Student: The target is a bacterial Regulator of ribonuclease activity B domain-containing protein.

Its sequence: MKKIASLLVGLVLAATSVGQTAPPISKSQLQSMFDSMRRDAPWNVDGPLLWGYFFTNKTPEPLRRAGEQLEVMGYRVVDLSERADAAASARWWLHVEKIETHTVESLHARNQELHALASKMSLNSYDGMDVGPVP

The starting nanobody: QVQLQESGGGLVQPGGSLRLSCAASGGLEYIFRLSWVRQAPGEGREWVSSIKLFGDSTFYADSVKGRFTIARDNVKNTLYLLMDSLKSDDTAVYYCAKYRRSGGSEYYDHWGQGTQVTVSS

Modelled complex:
């Protein structure tokens, strides 16, 4: 007897596009993120926060070079490692971070800048960002 | 601080289905990557599936591809694992886990308490 309780599976938008070129993170997605943080996060969304940024590649050397460039640009390299939880084309991750303040608009612009950097340095992707409180 | 709580585990026959849930207090929409990880008795932890906050990217271990589906509901702040065609090898405690934000060699910095899935022959 099959008992998939597929309750509201229609709310799962992120699972349907695996294997396609995804559009860049939109301003509306970032607005939703900021709204969620204002509602739920224990920090001041409008102040300095620890922003993390993630790049992926099939091999580590282009990421190492990108990390060096990002350090010159004021980022701190947190980690460059092989990831078991990623596709082979994105097996290696570079995690950098920076303490800064963002609005939806400035974060959108930052994402565009980092997508361009990934392209310029022939990385497989700029994979997005996360955020937490300043240590 | 985010807290994760799994539910939906249970006893099921081979070929059966279950849906696991992971409720996230403090919200999901700022957590870049969430994963399901499982641990069978006497074994190490095994990554099962991951989903990114942005984009439409989902990832699956080869052992579960085609049988398991990861999904998220940002309104309910809940991560799901839909498991079909269950086998005895799927018997394990299932955890949801948040990717580590800061340095070090550990992949995850927050874990749920786990939910037991038992597939009885």
């Amino acid at each position: 007897m099959k008992k998939i309780a597929s309750l509201l599976v229609g709310l799962v938008l992120a699972a349907t596009s695996v294997g396609q070129t995804a559009p860049p993170i939109s301003k509306s997605q970032l607005q939703s993120m900021f709204d969620s943080m204002r509602r739920d996060a224990p920090w001041n969304v409008d102040g300095p926060l620890l922003w993390g940024y993630f790049f992926t590649n099939k091999t580590p050397e282009p990421l190492r070079r990108a990390g060096e460039q990002l350090e010159v640009m004021g980022y701190r390299v947190v980690d460059l490692s092989e990831r078991a939880d990623a596709a082979a084309s994105a097996r290696w991750w570079l995690h950098v971070e920076k303490i800064e303040t963002h609005t939806v608009e400035s974060l959108h612009a930052r994402n565009q800048e980092l997508h361009a950097l990934a392209s310029k340095m022939s990385l497989n992707s700029y994979d997005g960002m996360d955020v937490g409180p300043v240590p | 601080q985010v807290q994760l709580q799994e539910s939906g585990g249970g006893l099921v026959q081979p070929g059966g289905s279950l849906r696991l849930s992971c409720a996230a207090s403090g919200g999901l929409e700022y957590i870049f990557r969430l994963s399901w990880v499982r641990q069978a008795p006497g074994e190490g932890r095994e990554w099962v599936s991951s989903i990114k906050l942005f984009g439409d990217s989902t990832f699956y271990a080869d052992s579960v591809k085609g049988r398991f589906t990861i999904a998220r509901d940002n309104v309910k702040n809940t991560l799901y694992l839909l498991m079909d065609s269950l086998k005895s090898d799927d018997t394990a405690v299932y955890y949801c886990a948040k990717y580590r934000r800061s340095g070090g060699s550990e992949y995850y910095d927050h874990w749920g308490q786990g939910t037991q899935v038992t597939v009885s022959s």

Tutor: All structures and binding changes here are computed predictions, unconfirmed by measurement.

Student: Numbering sequentially along each chain, the first round is Y107->E in the binder's CDR3. What happens?

Tutor: Y107 rests on target R83 and hydrogen-bonds to the E82 backbone. With the swap, predicted binding is improved. The pose shifts and the glutamate forms a salt bridge with R83, which probably outweighs repulsion from nearby target D85. This becomes the baseline.

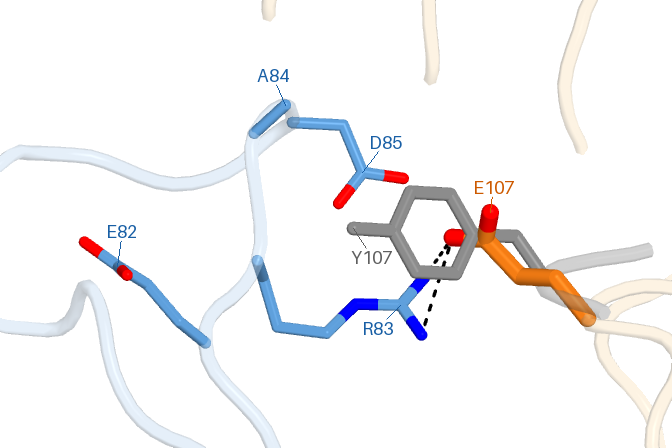
Y107->E beside target E82, R83 and D85, with the old side chain gray, the new one orange and the target's residues blue. These views use one predicted model apiece and draw its polar contacts as dashes; only those that persist from model to model count as bonds in the text.

Student: What about E29->G + G103->R?

Tutor: E29, in CDR1, contacts S32, M33 and S36 on a target helix, while G103, in CDR3, grazes target R76 and V78. The pair outperforms the baseline in silico and is kept. G29 hydrogen-bonds through its backbone to S36, and R103 lies against R76 and V78. Either swap could be responsible.

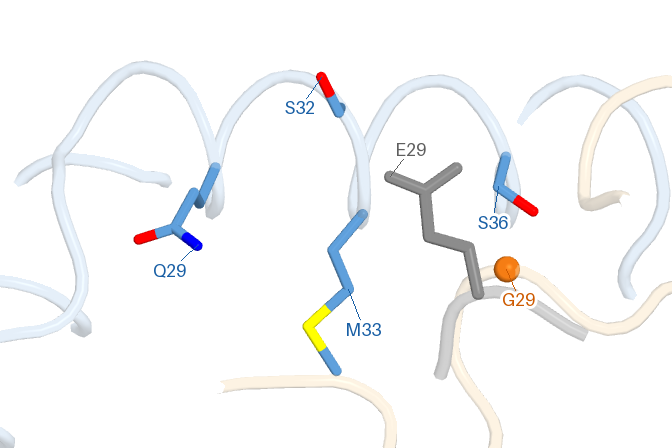
E29->G beside target S32, M33 and S36.

Student: And R100->Y + R103->L + E107->W, all in CDR3?

Tutor: R100 and E107 form salt bridges with target D79 and R83, and R103 touches R76 and V78. Predicted binding is essentially unchanged, so the baseline stays. In a shifted pose, W107 lies on R83, while Y100 and L103 find no steady partner. The contacts don't explain why losing both bridges costs so little.

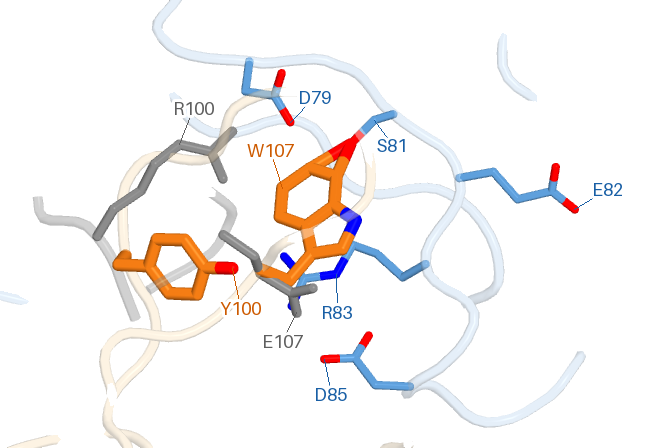
E107->W + R100->Y near target D79, R83 and D85.

Student: What does F32->R do in CDR1?

Tutor: F32 sits on target strand residues F54, W93 and D127 through D130. Predicted affinity is higher with arginine, which is carried forward. It gives up W93 but keeps much of the packing, and adds a salt bridge and a backbone hydrogen bond with D127. Pairing with that acid is the likely benefit.

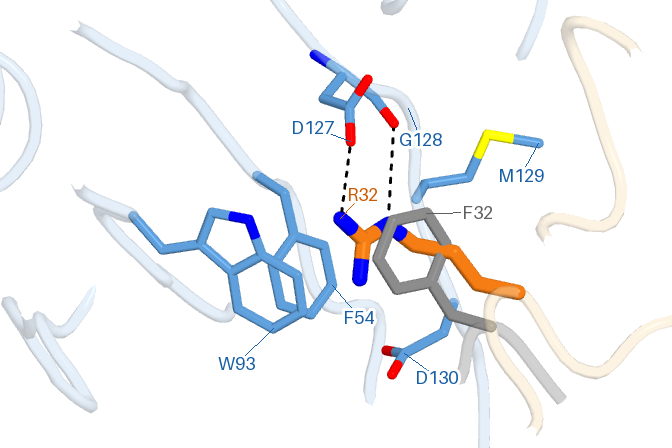
F32->R among target F54, W93, D127 and D130.

Student: How does Y30->A + Y99->F fare?

Tutor: Y30, in CDR1, nestles among target M33, S36, M37, A41 and W43. Y99, in CDR3, touches target F54, R83 and W93 and hydrogen-bonds to H95. The predicted effect is strongly negative. The pose shifts, A30 reaches only M37, and F99 keeps only R83 and W93. Lost nonpolar packing and the missing hydroxyl at position 99 could both contribute.

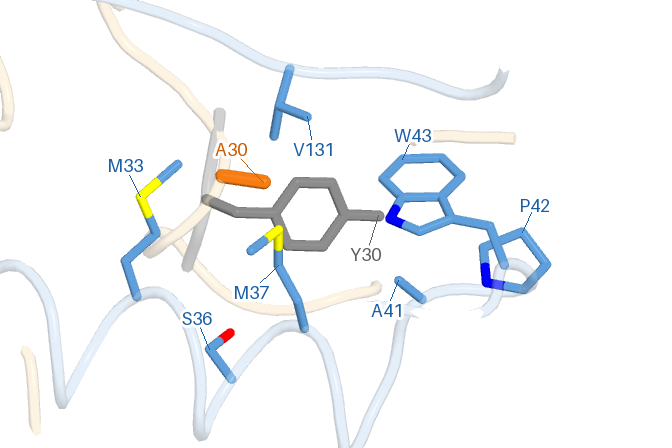
Y30->A beside target M33, M37, A41 and W43.

Student: Next is R33->L + D56->I.

Tutor: R33, in CDR1, pairs with target D85 and leans on W93; D56, in CDR2, has no steady contact. Predicted binding stays level, and neither swap is kept. L33 retains W93 without the salt bridge, and I56 engages nothing. The bridge may be dispensable, or offset by a new one from binder R101 to target D130.

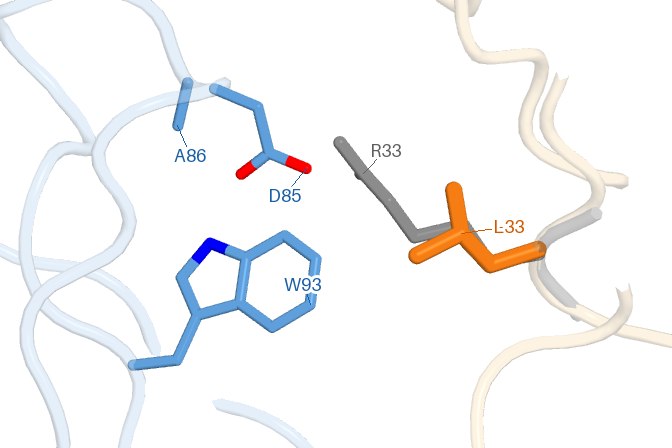
R33->L near target D85, A86 and W93.

Student: What of S57->L + R101->H?

Tutor: S57, in CDR2, has no stable partner, and R101, in CDR3, touches target G132. The predicted effect is neutral, leaving the baseline in place. L57 stays unengaged, while H101 contacts target L50 and D130 through G132, with new hydrogen bonds. Binder R32 and Y99 lose hydrogen bonds, however, which may cancel the gain.

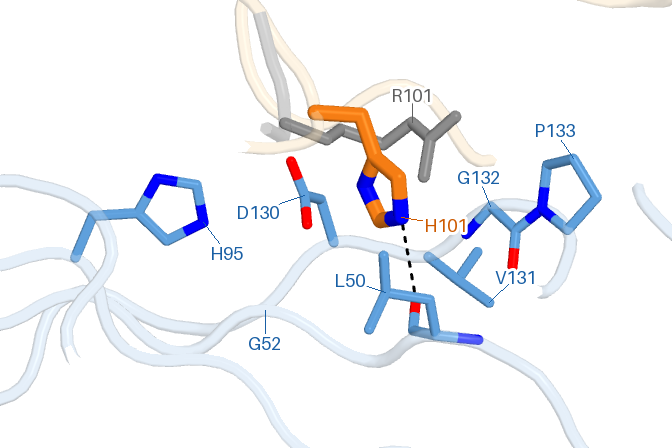
R101->H near target L50, D130, V131 and G132.

Student: Suppose the swaps are G29->E + D56->T + R100->K.

Tutor: G29 skims target M33 and S36, D56 is unengaged, and R100 pairs with target D79. This variant is far inferior by the score. The pose shifts, E29 touches target S32, T56 brushes L13 and P23, and K100 fails to keep the bridge. Restoring glutamate may undo an earlier gain, but no single swap can be blamed.

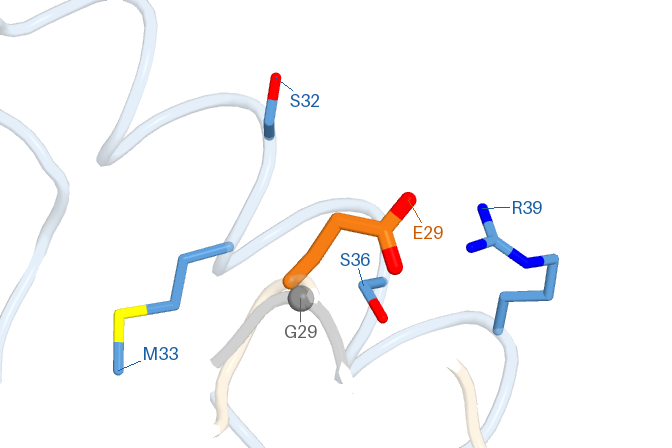
G29->E beside target S32, M33, S36 and R39.

Student: And T58->R + R103->A?

Tutor: T58, in CDR2, makes no lasting contact. R103 touches target V78 and bonds to the V77 backbone, but sits near the positive R76. Predicted affinity is about the same, so the baseline holds. R58 finds no partner and A103 still reaches V78, suggesting that the long side chain adds little here.

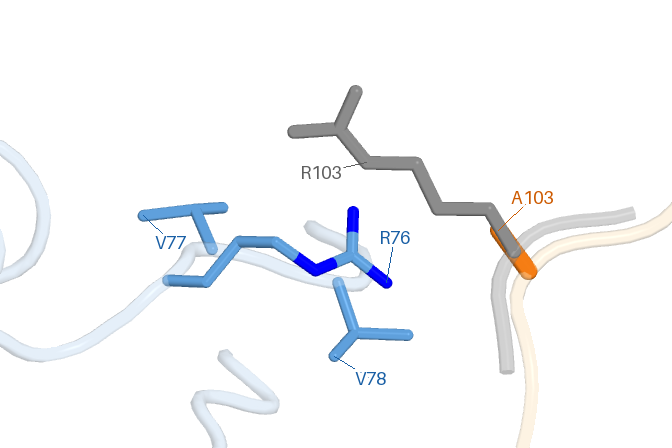
R103->A beside target R76, V77 and V78.

Student: What happens with Y30->W?

Tutor: Y30 occupies the largely nonpolar patch around target M33, M37 and W43. Tryptophan performs on a par with it in silico, and tyrosine stays. The larger ring keeps those contacts and extends to target D40 and V131, so the patch seems to accept extra bulk without rewarding it.

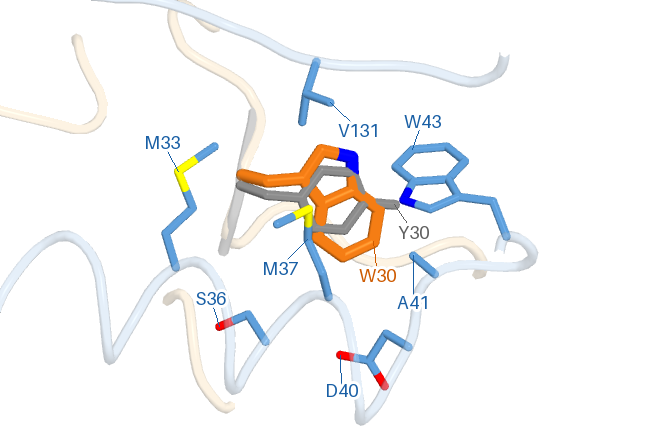
Y30->W among target M33, M37, D40, W43 and V131.

Student: How about Y99->L + R103->G?

Tutor: Y99 contacts target F54, R83, W93 and H95, and R103 lies along V77 and V78. Predicted binding is reduced. L99 retains only R83, and G103 hardly reaches V78. Since alanine at 103 is tolerated alongside another swap, the lost aromatic packing at 99 is the likelier cause, though glycine could also loosen the loop.

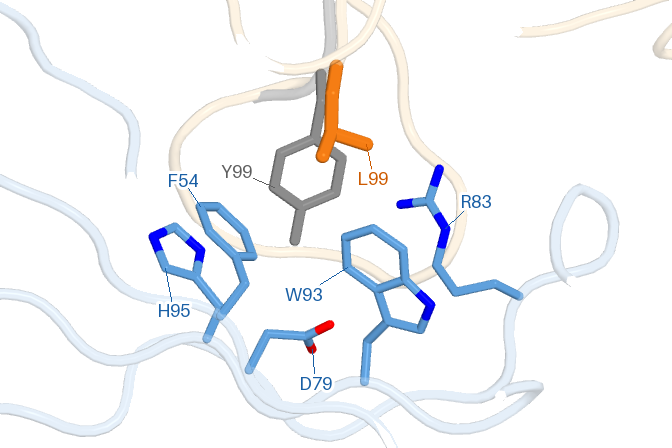
Y99->L near target F54, R83, W93 and H95.

Student: And Y30->V?

Tutor: Y30 spans the target patch from M33 to W43. Valine underperforms in silico. It touches only M37, and the pose shifts. Taken with the tryptophan result, this suggests that being nonpolar is not enough, and the side chain needs the reach of a large ring.

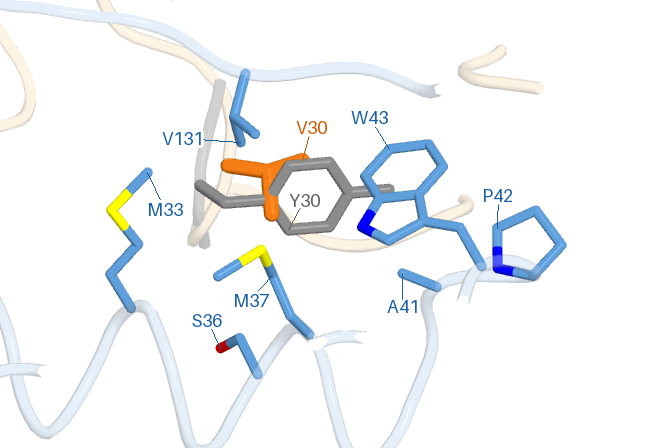
Y30->V beside target M33, M37, A41 and W43.

Student: What does F54->T do in the binder's CDR2?

Tutor: That phenylalanine lies against target I25, Q29, M33 and M129. Predicted binding is effectively unchanged, and the swap is not adopted. T54 keeps I25 and Q29, and in a shifted pose binder L53 takes up M33, perhaps compensating for the missing ring.

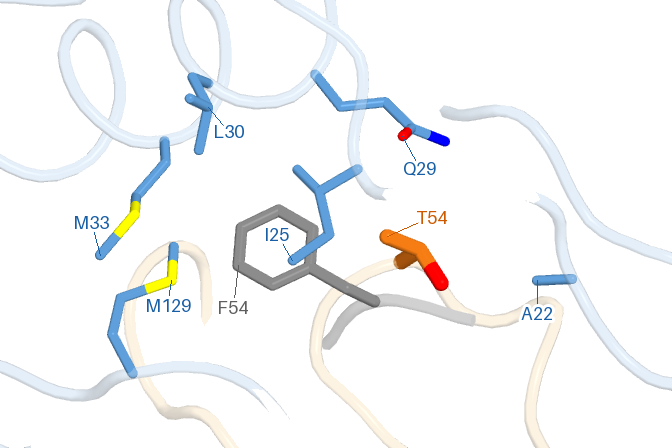
F54->T near target I25, Q29, M33 and M129.

Student: Then R32->F + K52->N + R101->M?

Tutor: R32 and CDR2's K52 both form salt bridges with target D127, and R101 touches G132. The predicted effect is positive, making this the baseline. F32 regains target W93 and bonds through its backbone to D130, while N52 has no steady contact. M101 spreads over target L50, W51 and D130 through G132, with a backbone hydrogen bond to H95. Broader packing on the strands plausibly outweighs the lost bridges. Arginine alone is superior to phenylalanine by the score in the earlier round, so the reversal may owe its success to the accompanying swaps.

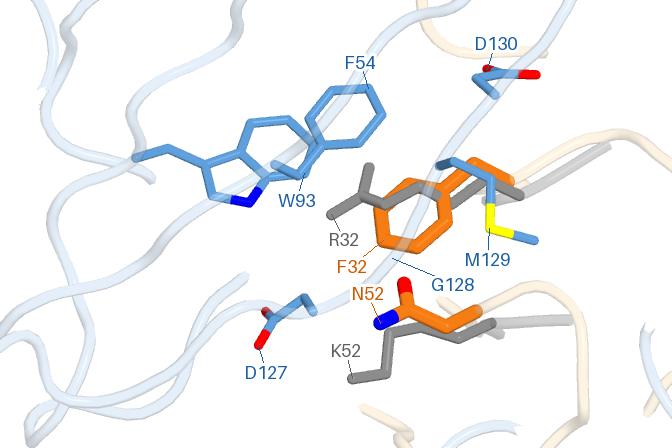
R32->F + K52->N near target F54, W93, D127 and D130.

Student: What about Y99->W?

Tutor: Y99 sits against target F54, R83 and W93. Predicted affinity is much lower. The pose shifts, W99 ends up at target M33 and D130, and binder R33 loses its bridge to D85. The bigger ring probably cannot fit where tyrosine does.

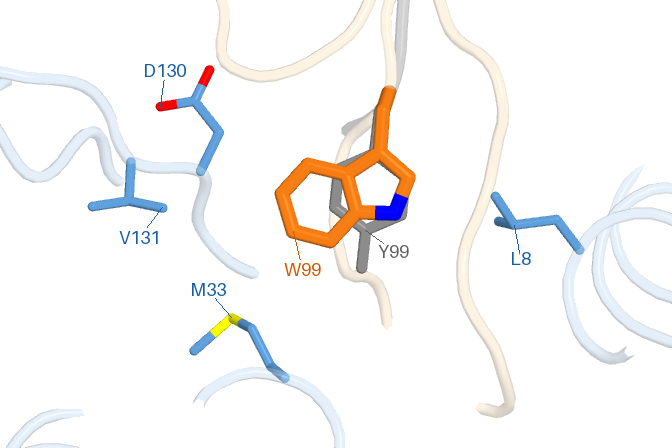
Y99->W near target M33 and D130, with the old binder laid onto the new pose.

Student: And R103->T?

Tutor: In this baseline R103 only grazes target V78. The variant is far inferior by the score, but no reliable pose emerges, so its contacts are unknown. So slight an original contact doesn't explain the drop, and with alanine and leucine tolerated in earlier combinations, the result deserves caution.

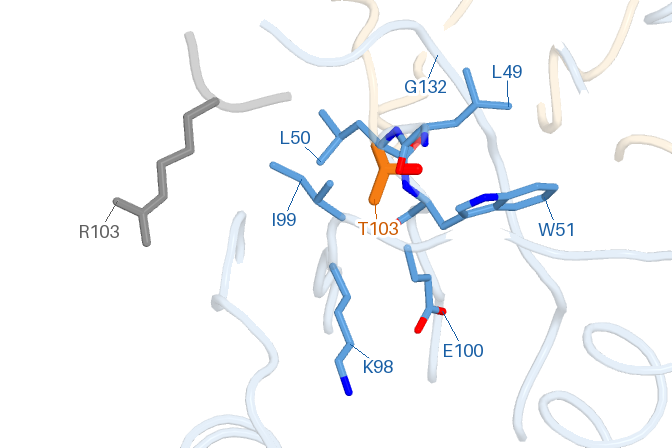
R103->T with target L50, W51, K98 and E100, the variant laid onto the earlier design's pose.

Student: How does F32->S fare?

Tutor: F32 covers target F54, W93 and D127 through D130. Predicted binding is sharply reduced. The serine only touches D130 and bonds to the M129 backbone, and the pose shifts. It is probably too short to cover a surface that both phenylalanine and arginine can lie across.

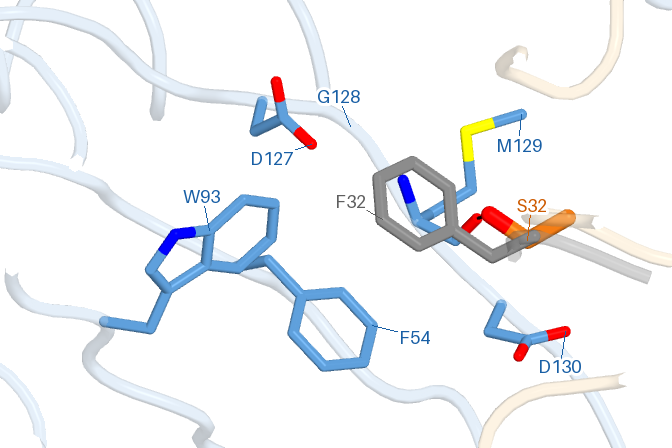
F32->S among target F54, W93, M129 and D130.

Student: What comes of F54->I + F59->N + Y99->W?

Tutor: In CDR2, binder F54 touches target I25, Q29 and M129, and F59 rests on D85 and A86. Y99 meets target F54, R83 and W93. The combination underperforms greatly in silico. The binder adopts a different pose, with I54 brushing target D40, N59 brushing V9, and W99 on M33 and D130. Y99->W is strongly negative alone and could account for this, leaving the other swaps hard to judge.

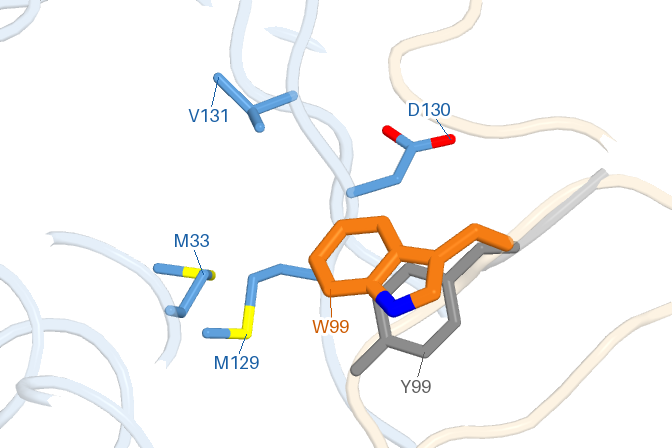
Y99->W near target M33, M129 and D130, with the old binder laid onto the new pose.

Student: Which design is best overall?

Tutor: The baseline set by R32->F + K52->N + R101->M, which far outperforms the start in silico and has a confidently predicted interface. Its net swaps are E29->G + K52->N + R101->M + G103->R + Y107->E.

Its sequence: QVQLQESGGGLVQPGGSLRLSCAASGGLGYIFRLSWVRQAPGEGREWVSSINLFGDSTFYADSVKGRFTIARDNVKNTLYLLMDSLKSDDTAVYYCAKYRMSRGSEEYDHWGQGTQVTVSS

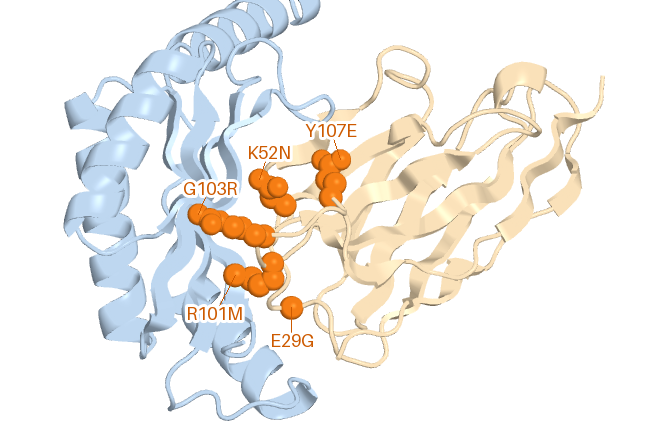
The whole final complex, with the target pale blue, the binder pale orange and the side chains that differ from the start as orange spheres.

Student: So what does this target want from a binder?

Tutor: The predictions favor large side chains at binder positions 30, 32 and 99. Position 30 suits tyrosine or tryptophan, covering target M33, M37 and W43. Position 32 suits phenylalanine lying across the strands, or arginine pairing with target D127. Position 99 does best as tyrosine, against target F54, R83 and W93.

Around that core, they favor glutamate at 107, facing target R83. Methionine at 101, over target L50 and W51, also belongs to the best design, as do G29, N52 and R103, though each arrives with other swaps. Binder positions 33, 54 and 57 or 58 look more forgiving, and extra contacts alone do not ensure higher predicted affinity.

The predictions disfavor small residues at 30 or 32, tryptophan at 99 and, less certainly, other replacements of Y99 or threonine at 103.